Scientist: What surface does this nanobody cover on its target, the gammaproteobacterial 2,4-dihydroxyhept-2-ene-1,7-dioic acid aldolase?

Colleague: Mostly one helix, with acidic side chains beside hydrophobic ones, plus part of a second helix and nearby strands and loops. Every structure and outcome here is a model's prediction, with no laboratory measurement behind it.

Scientist: The target sequence, possibly a single domain, is: MFQAQTTVQAQKADKYIKTLAKHFSKKVTVENNEGVSKIIFSMGTCKMTLNNDTISLHCESSHQDGLEVVKDIISSHLIMLKELRSISIEWQDEMLIKD

The starting nanobody is: DVQLVESGGGLVQAGGSLGLSCAASGTSYEAALMGWYRQAPGKQREMVATSSRFVRPRYADSAKGRFTISRDNAKNTVYLQMNSLKPEDTAVYYCNYILVDELLEYADYWGQGTQVTVSS

The predicted pose of the binder on its target:
């Protein structure tokens, strides 16, 4: 399992996570659970977690190229949000070996 | 239908350089991921380099410092500049595009390959 994580900060973080979840739900399955939204793509997943003014994003895929695609989709949507338009998004990649 | 056309392969002496290119046609979608892969005789295909729109390029260890991937999104074209070539770089090089449509469905496409031969 390949993973990548990043965080973004915004004064409207709670509104942004809801806006993103609603947008994605028009196209793919989104599971919502108390401040966590899990977006389920065909090539992987992304969990969005709200913590105060921070959105944590955790992407996973069984394939490295699938992970890069999920990161690209998430990044392109984050920079459309007004407070995040000019940020530089830095992902921290990690490969997990699961038993 | 999406078609990928590679060019730039050929025969080169060890220590030499080649530039590969791959252009996509038959789509209006910007590629989420573009990449170069290679397959030497009797071996599995391996990643050489990948480029996305928002993340730094990834390189195989064998390519780092010698190869450079770049992309021109307006032309839907990916390039691979290969310097300091070694006989071990001899392989068929394939470009790979991953497109994501309006429904966030992903499809990957491959070129037919271009031969790179590095003589000692």
């Amino acid at each position: 399992m390949f993973q990548a994580q990043t965080t973004v900060q915004a004064q409207k973080a709670d509104k942004y996570i809801k806006t993103l979840a609603k947008h994605f739900s028009k196209k793919v399955t989104v599971e919502n659970n108390e401040g966590v939204s899990k977006i389920i793509f065909s090539m992987g997943t992304c969990k969005m977690t709200l913590n105060n003014d921070t959105i944590s994003l955790h992407c996973e895929s069984s394939h490295q190229d699938g992970l890069e695609v999920v990161k690209d989709i998430i990044s392109s949507h984050l920079i459309m949000l007004k407070e995040l338009r000019s940020i530089s998004i830095e992902w921290q990649d990690e490969m997990l070996i699961k038993d | 239908d999406v078609q990928l056309v590679e060019s730039g392969g050929g025969l080169v002496q060890a220590g030499g350089s080649l530039g590969l290119s791959c252009a996509a046609s038959g789509t209006s979608y910007e590629a989420a991921l573009m990449g170069w892969y290679r397959q030497a005789p009797g071996k599995q295909r391996e990643m050489v380099a990948t480029s996305s729109r928002f993340v730094r390029p990834r390189y195989a260890d064998s390519a780092k410092g010698r190869f450079t991937i770049s992309r021109d999104n307006a032309k839907n074209t990916v390039y691979l500049q290969m310097n300091s070539l070694k006989p071990e770089d001899t392989a068929v090089y394939y470009c790979n595009y991953i497109l994501v449509d309006e429904l966030l469905e992903y499809a990957d496409y491959w070129g037919q390959g271009t031969q790179v031969t590095v003589s000692s």

Numbering runs sequentially along each chain, without an antibody scheme. Each step mutates the parent, the best design so far. What does R53K+F54S do in CDR2?

Colleague: It scores below the parent. The binder's R53 forms a salt bridge with target D72, while its F54 lies against target D72, S75, S76 and I79. The variant cannot be placed reliably, so its contacts are unknown and neither mutation can be singled out.

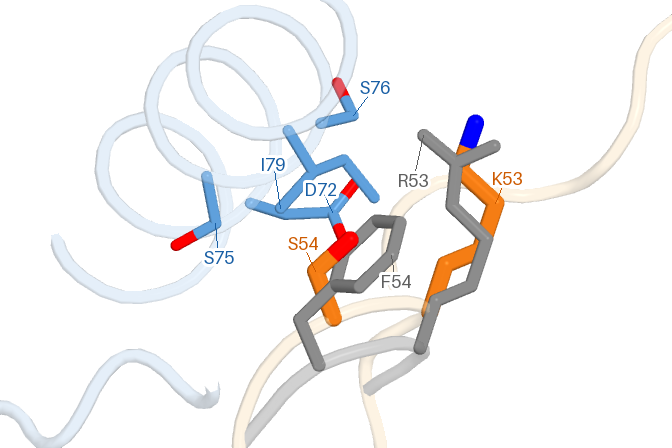
R53K+F54S near target D72, S75, S76 and I79, with old side chains gray, new ones orange and target residues blue. The close-ups each come from a single predicted structure, whose polar contacts are dashed; the text goes by what most predictions agree on, which may be fewer bonds.

Scientist: What about S52G, in the same loop?

Colleague: That scores above the parent and replaces it. Serine has no consistent target contact and glycine only grazes target D72, but the binder's F54 gains a backbone hydrogen bond to D72. Glycine's flexibility may let the loop settle against the helix.

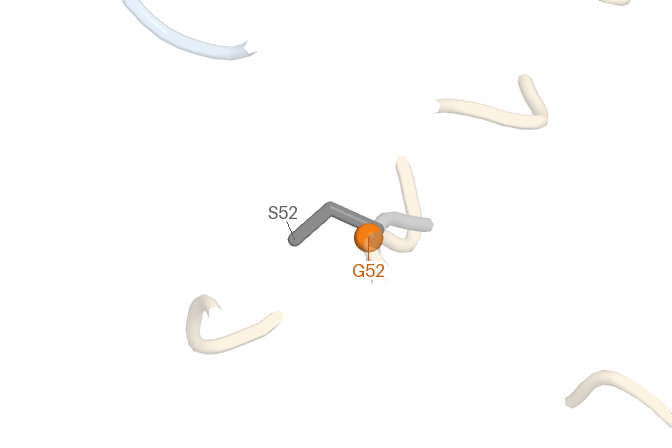
S52G, with no target residue near enough to draw.

Scientist: And V100R+E105Y in CDR3?

Colleague: The pair comes in below the parent. Arginine rests on target I73 as valine does, and tyrosine leans on target S42, which glutamate only brushes. The contacts don't explain the drop, though a charge beside hydrophobic I73 could be costly.

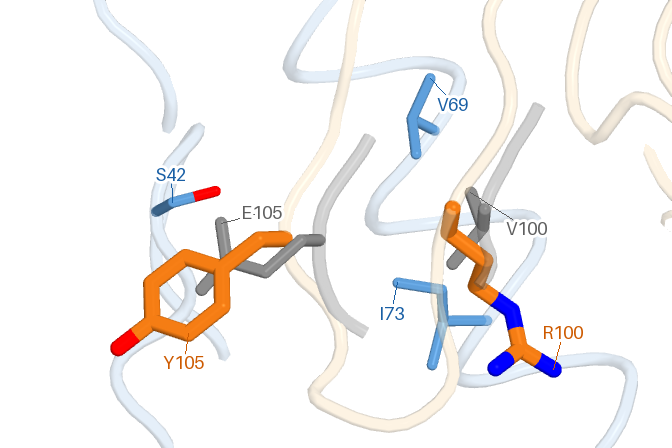
V100R+E105Y with target S42, V69 and I73.

Scientist: How does R53L+F54G fare?

Colleague: It scores far below the parent, with no dependable binding position. Leucine cannot form a salt bridge with target D72, and glycine has no side chain to cover target S75, S76 and I79. Either loss, or both, could be responsible.

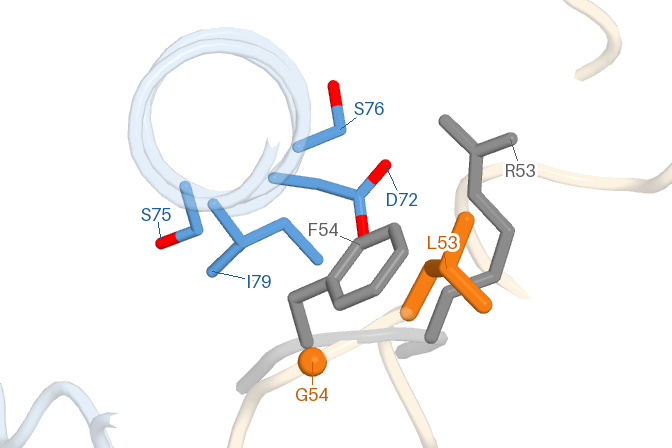
R53L+F54G overlaid on the earlier design's pose, with target D72, S75, S76 and I79.

Scientist: What happens with R56K in CDR2?

Colleague: It scores level with the parent, which stays. Lysine keeps arginine's salt bridge to target E90, as one might expect from two long, positive side chains.

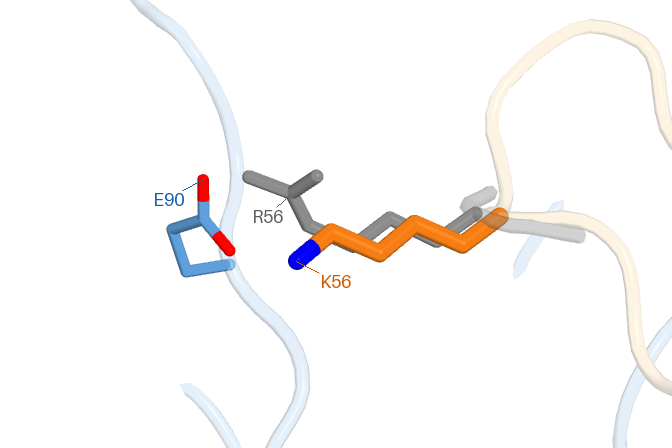
R56K beside target E90.

Scientist: And L33F in CDR1, combined as L33F+F54I?

Colleague: That falls far below the parent. The binder's L33 sits against target D65 and E68, and the variant's placement is too uncertain to show new contacts. Phenylalanine might crowd that spot, or branched isoleucine might fit the helix poorly at 54.

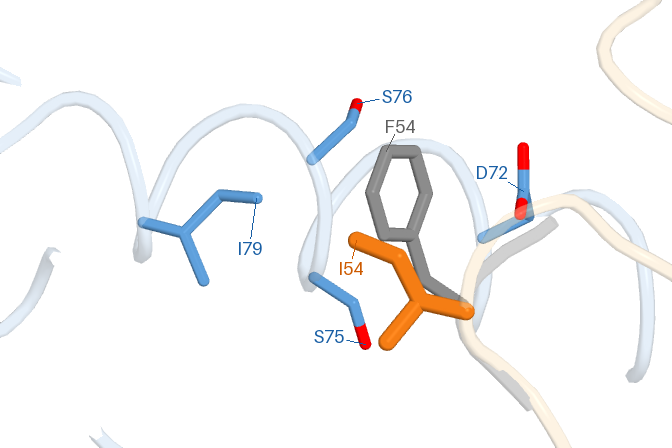
F54I with target D72, S75, S76 and I79.

Scientist: What about R56N+E105T?

Colleague: The score is about the same, so neither is kept. Asparagine gives up the salt bridge to target E90 and just skims target E68, while threonine brushes target S42 as glutamate does. The E90 bridge therefore looks dispensable.

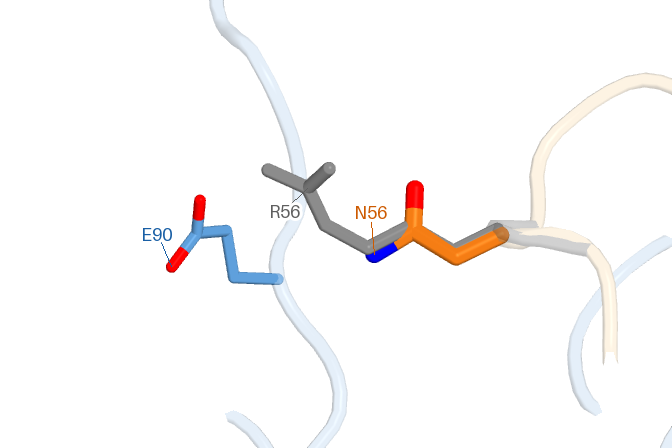
R56N with target E90.

Scientist: What does L104Y do in CDR3?

Colleague: It scores above the parent and is carried forward. Leucine nestles among target F24, K27, V28 and F41. Tyrosine keeps those contacts, reaches target I73 and H77, and hydrogen-bonds to target H23 and H77. The binder's L103 also meets target K27, while its V100 leaves I73. A ring with a polar tip seems to suit this hydrophobic pocket edged with histidines.

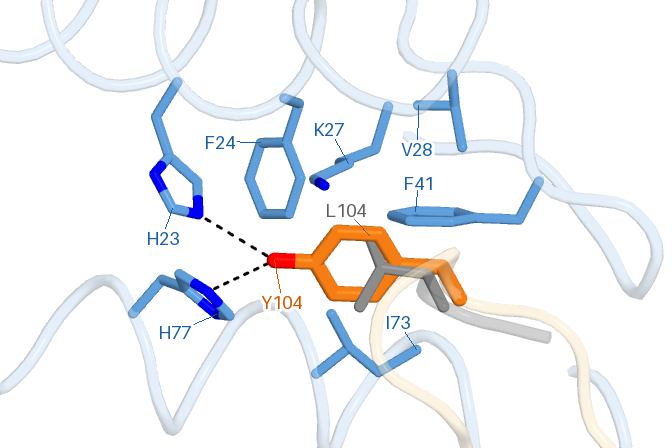
L104Y among target H23, F24, K27, V28, F41, I73 and H77.

Scientist: And F54S by itself?

Colleague: It ends up below the parent. Serine keeps the backbone hydrogen bond to target D72 and still touches target S75 and S76, but misses I79. Losing the ring's hydrophobic cover probably accounts for the drop.

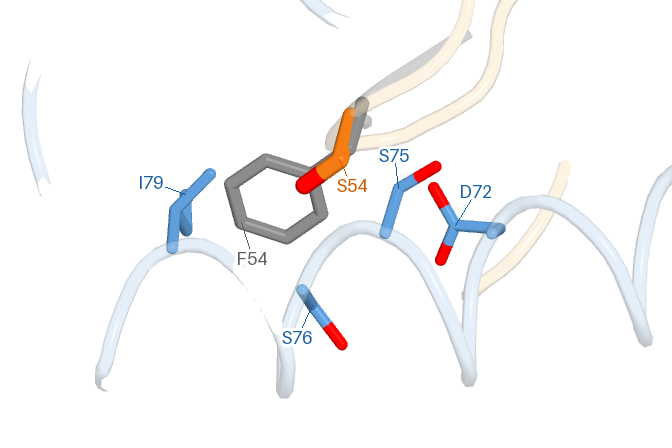
F54S with target D72, S75, S76 and I79.

Scientist: How about F54R+Y106F?

Colleague: This also scores below the parent. Arginine retains the backbone bond to target D72 and reaches target S76 and I79, but loses S75. In CDR3, phenylalanine rests on target M43 as tyrosine does. A flexible, charged chain may be a poor substitute for the ring at 54, though the second mutation could contribute.

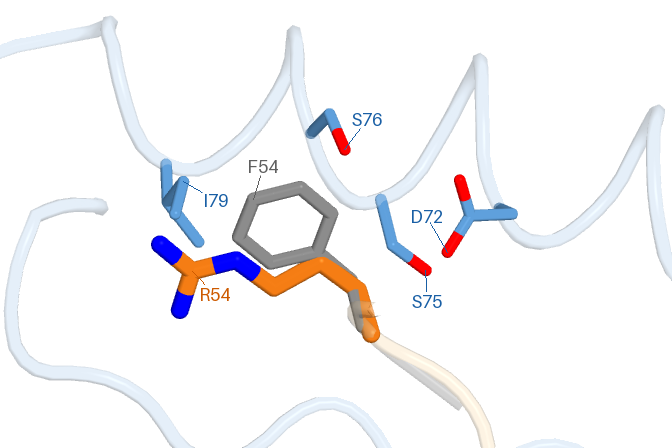
F54R with target D72, S75, S76 and I79.

Scientist: What comes of V55K in CDR2?

Colleague: It roughly ties with the parent and is not adopted. Valine lies against target K71, whereas lysine forms a salt bridge with target E68 but brings its charge close to K71. Attraction and repulsion may offset each other. Elsewhere, the binder's A32, V100 and Y106 gain contacts, while its L33 and R53 lose some.

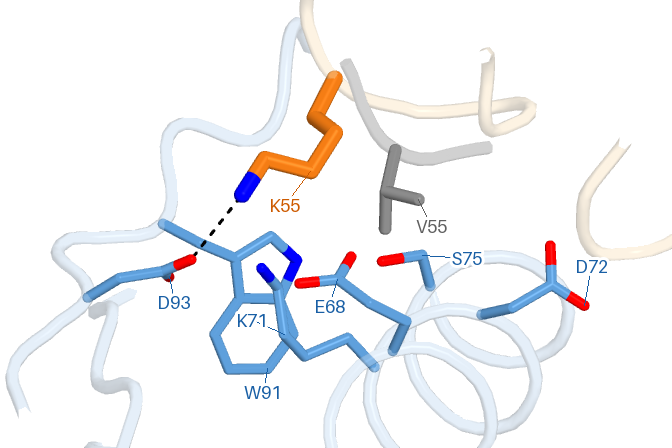
V55K with surrounding target residues, including E68, K71 and D72.

Scientist: And Y104W?

Colleague: Tryptophan scores below the parent. It touches the same pocket residues as tyrosine but loses the hydrogen bonds to target H23 and H77. That suggests the hydroxyl supplies something a larger ring cannot.

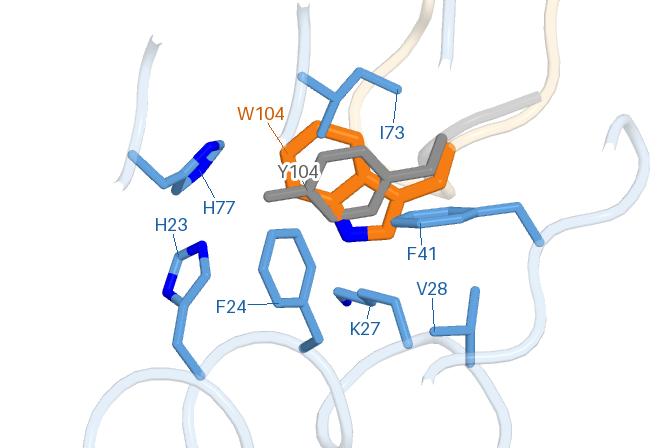
Y104W among target H23, F24, K27, V28, F41, I73 and H77.

Scientist: What does R53A+F54Y give?

Colleague: A score below the parent, and the nanobody docks differently. Alanine loses all of arginine's contacts with target D72, and tyrosine keeps only target I79. Removing the salt bridge may unseat the loop, but the added hydroxyl could also play a part.

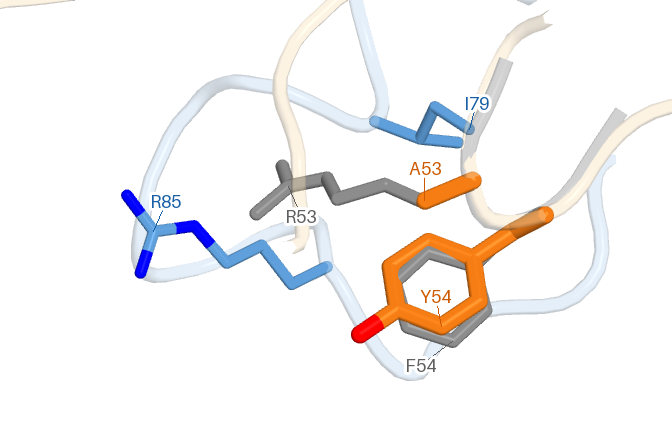
R53A+F54Y with the old binder overlaid on the new pose, near target I79 and R85.

Scientist: How does V55S+L103N do?

Colleague: It rises above the parent and takes its place. Serine trades valine's contact with target K71 for a hydrogen bond to target E68. In CDR3, asparagine hydrogen-bonds to target K27, which leucine merely rests against. The binder's A32, V100 and Y106 gain contacts, while its R53 and F54 lose their backbone bonds to target D72. Neutral polar groups plausibly suit both charged neighborhoods, but the credit cannot be divided.

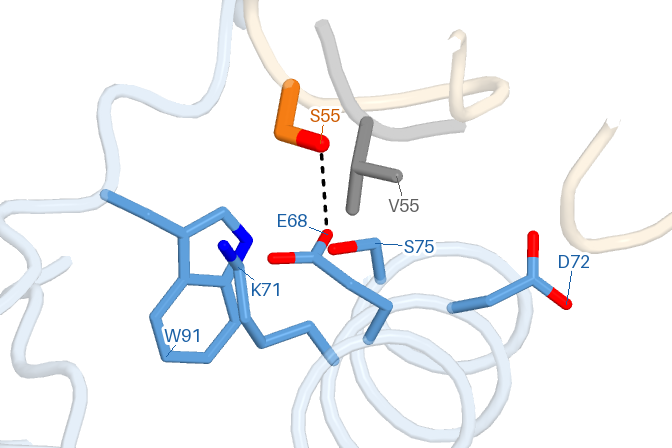
V55S with surrounding target residues, including E68, K71 and D72.

Scientist: And E30S+Y106P?

Colleague: The pair scores above the parent, and both are kept. Position 30, in CDR1, has no consistent target contact either way. Proline stays on target M43 but releases target V69, which the binder's I98 picks up. The contacts offer no clear explanation. Proline may stiffen CDR3, or removing glutamate may help near an acidic helix.

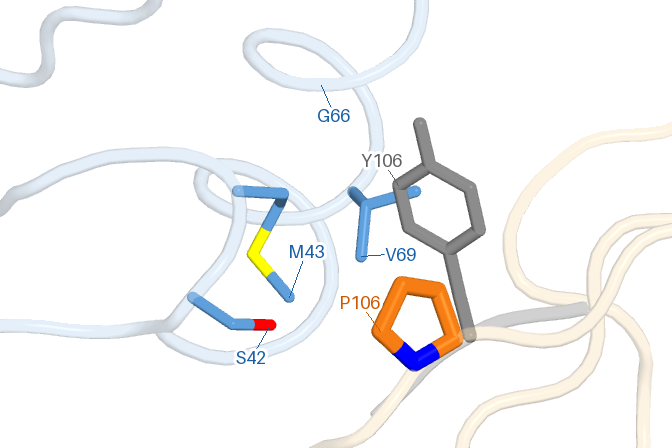
Y106P with target S42, M43, G66 and V69.

Scientist: What about Y104A?

Colleague: It lands far below the parent. Alanine touches only target F41, losing the rest of the pocket and both histidine hydrogen bonds. The binder's N103 also loses its bond to target K27. Tyrosine appears to both fill the pocket and position its neighbor.

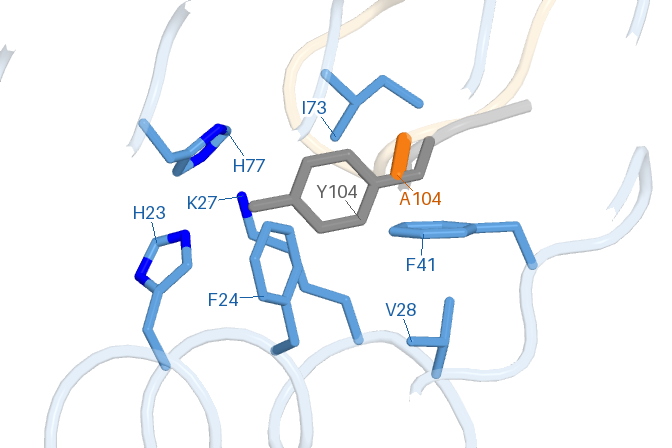
Y104A among target H23, F24, K27, V28, F41, I73 and H77.

Scientist: And I98P, at the base of CDR3?

Colleague: That scores far below the parent too. Isoleucine lies against target D65 and V69, while proline holds no lasting contact, and the binder's R58 loses a hydrogen bond to target Q64. Proline is shorter and lacks a backbone NH, so it may also distort the loop's base.

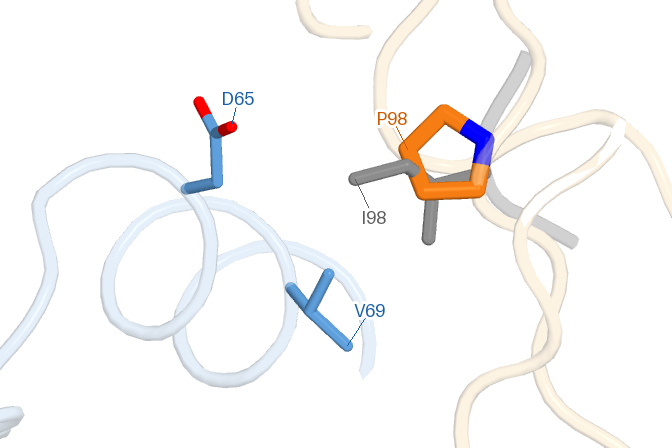
I98P with target D65 and V69.

Scientist: What does S55K do?

Colleague: It drops far below the parent. Lysine replaces serine's hydrogen bond to target E68 with a salt bridge, but again sits near positive target K71, and the binder's R58 loses its bond to target Q64. Lysine only matches valine in the earlier parent, so the gap may reflect serine's better fit, together with the other changes since then.

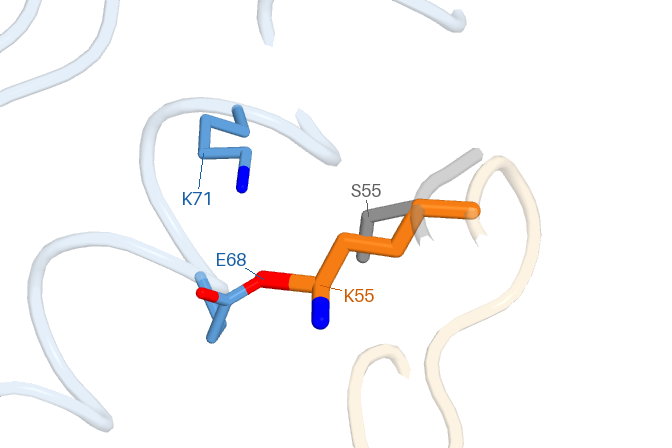
S55K with target E68 and K71.

Scientist: And R53K alone?

Colleague: The score is essentially unchanged, and the parent stays. Lysine preserves the salt bridge to target D72, so either positive side chain seems adequate. With F54S alone scoring below its parent, this points toward F54S as the main trouble in the first step, although the backgrounds differ.

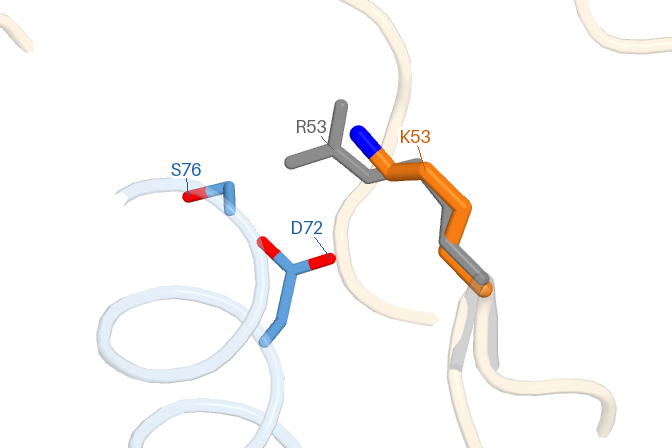
R53K with target D72 and S76.

Scientist: Which design is best overall?

Colleague: The one carrying E30S+S52G+V55S+L103N+L104Y+Y106P. It scores far above the start, and its interface is predicted with confidence.

Its sequence is: DVQLVESGGGLVQAGGSLGLSCAASGTSYSAALMGWYRQAPGKQREMVATSGRFSRPRYADSAKGRFTISRDNAKNTVYLQMNSLKPEDTAVYYCNYILVDENYEPADYWGQGTQVTVSS

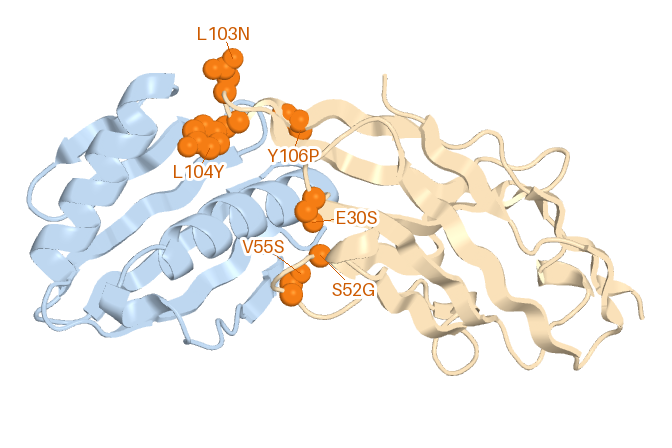
The final complex, with the target pale blue, the binder pale orange and side chains that differ from the start as orange spheres.

Scientist: So what does this target want from a binder?

Colleague: The predictions favor tyrosine at binder position 104, filling the pocket around target F24, F41 and I73 and hydrogen-bonding to H23 and H77. Along the main helix, they favor phenylalanine at binder 54 over target S75, S76 and I79, a positive residue at 53 facing target D72, and isoleucine at 98 against target D65 and V69. Glycine at binder 52 helps, perhaps through loop shape.

The binder's S55 and N103, facing target E68 and K27, are supported only as a pair, as are its S30 and P106. Position 56 appears tolerant. On these predictions, avoid shrinking 54 or 104, tryptophan at 104, proline at 98, and lysine in place of serine at 55, where a salt bridge comes with a like charge next door.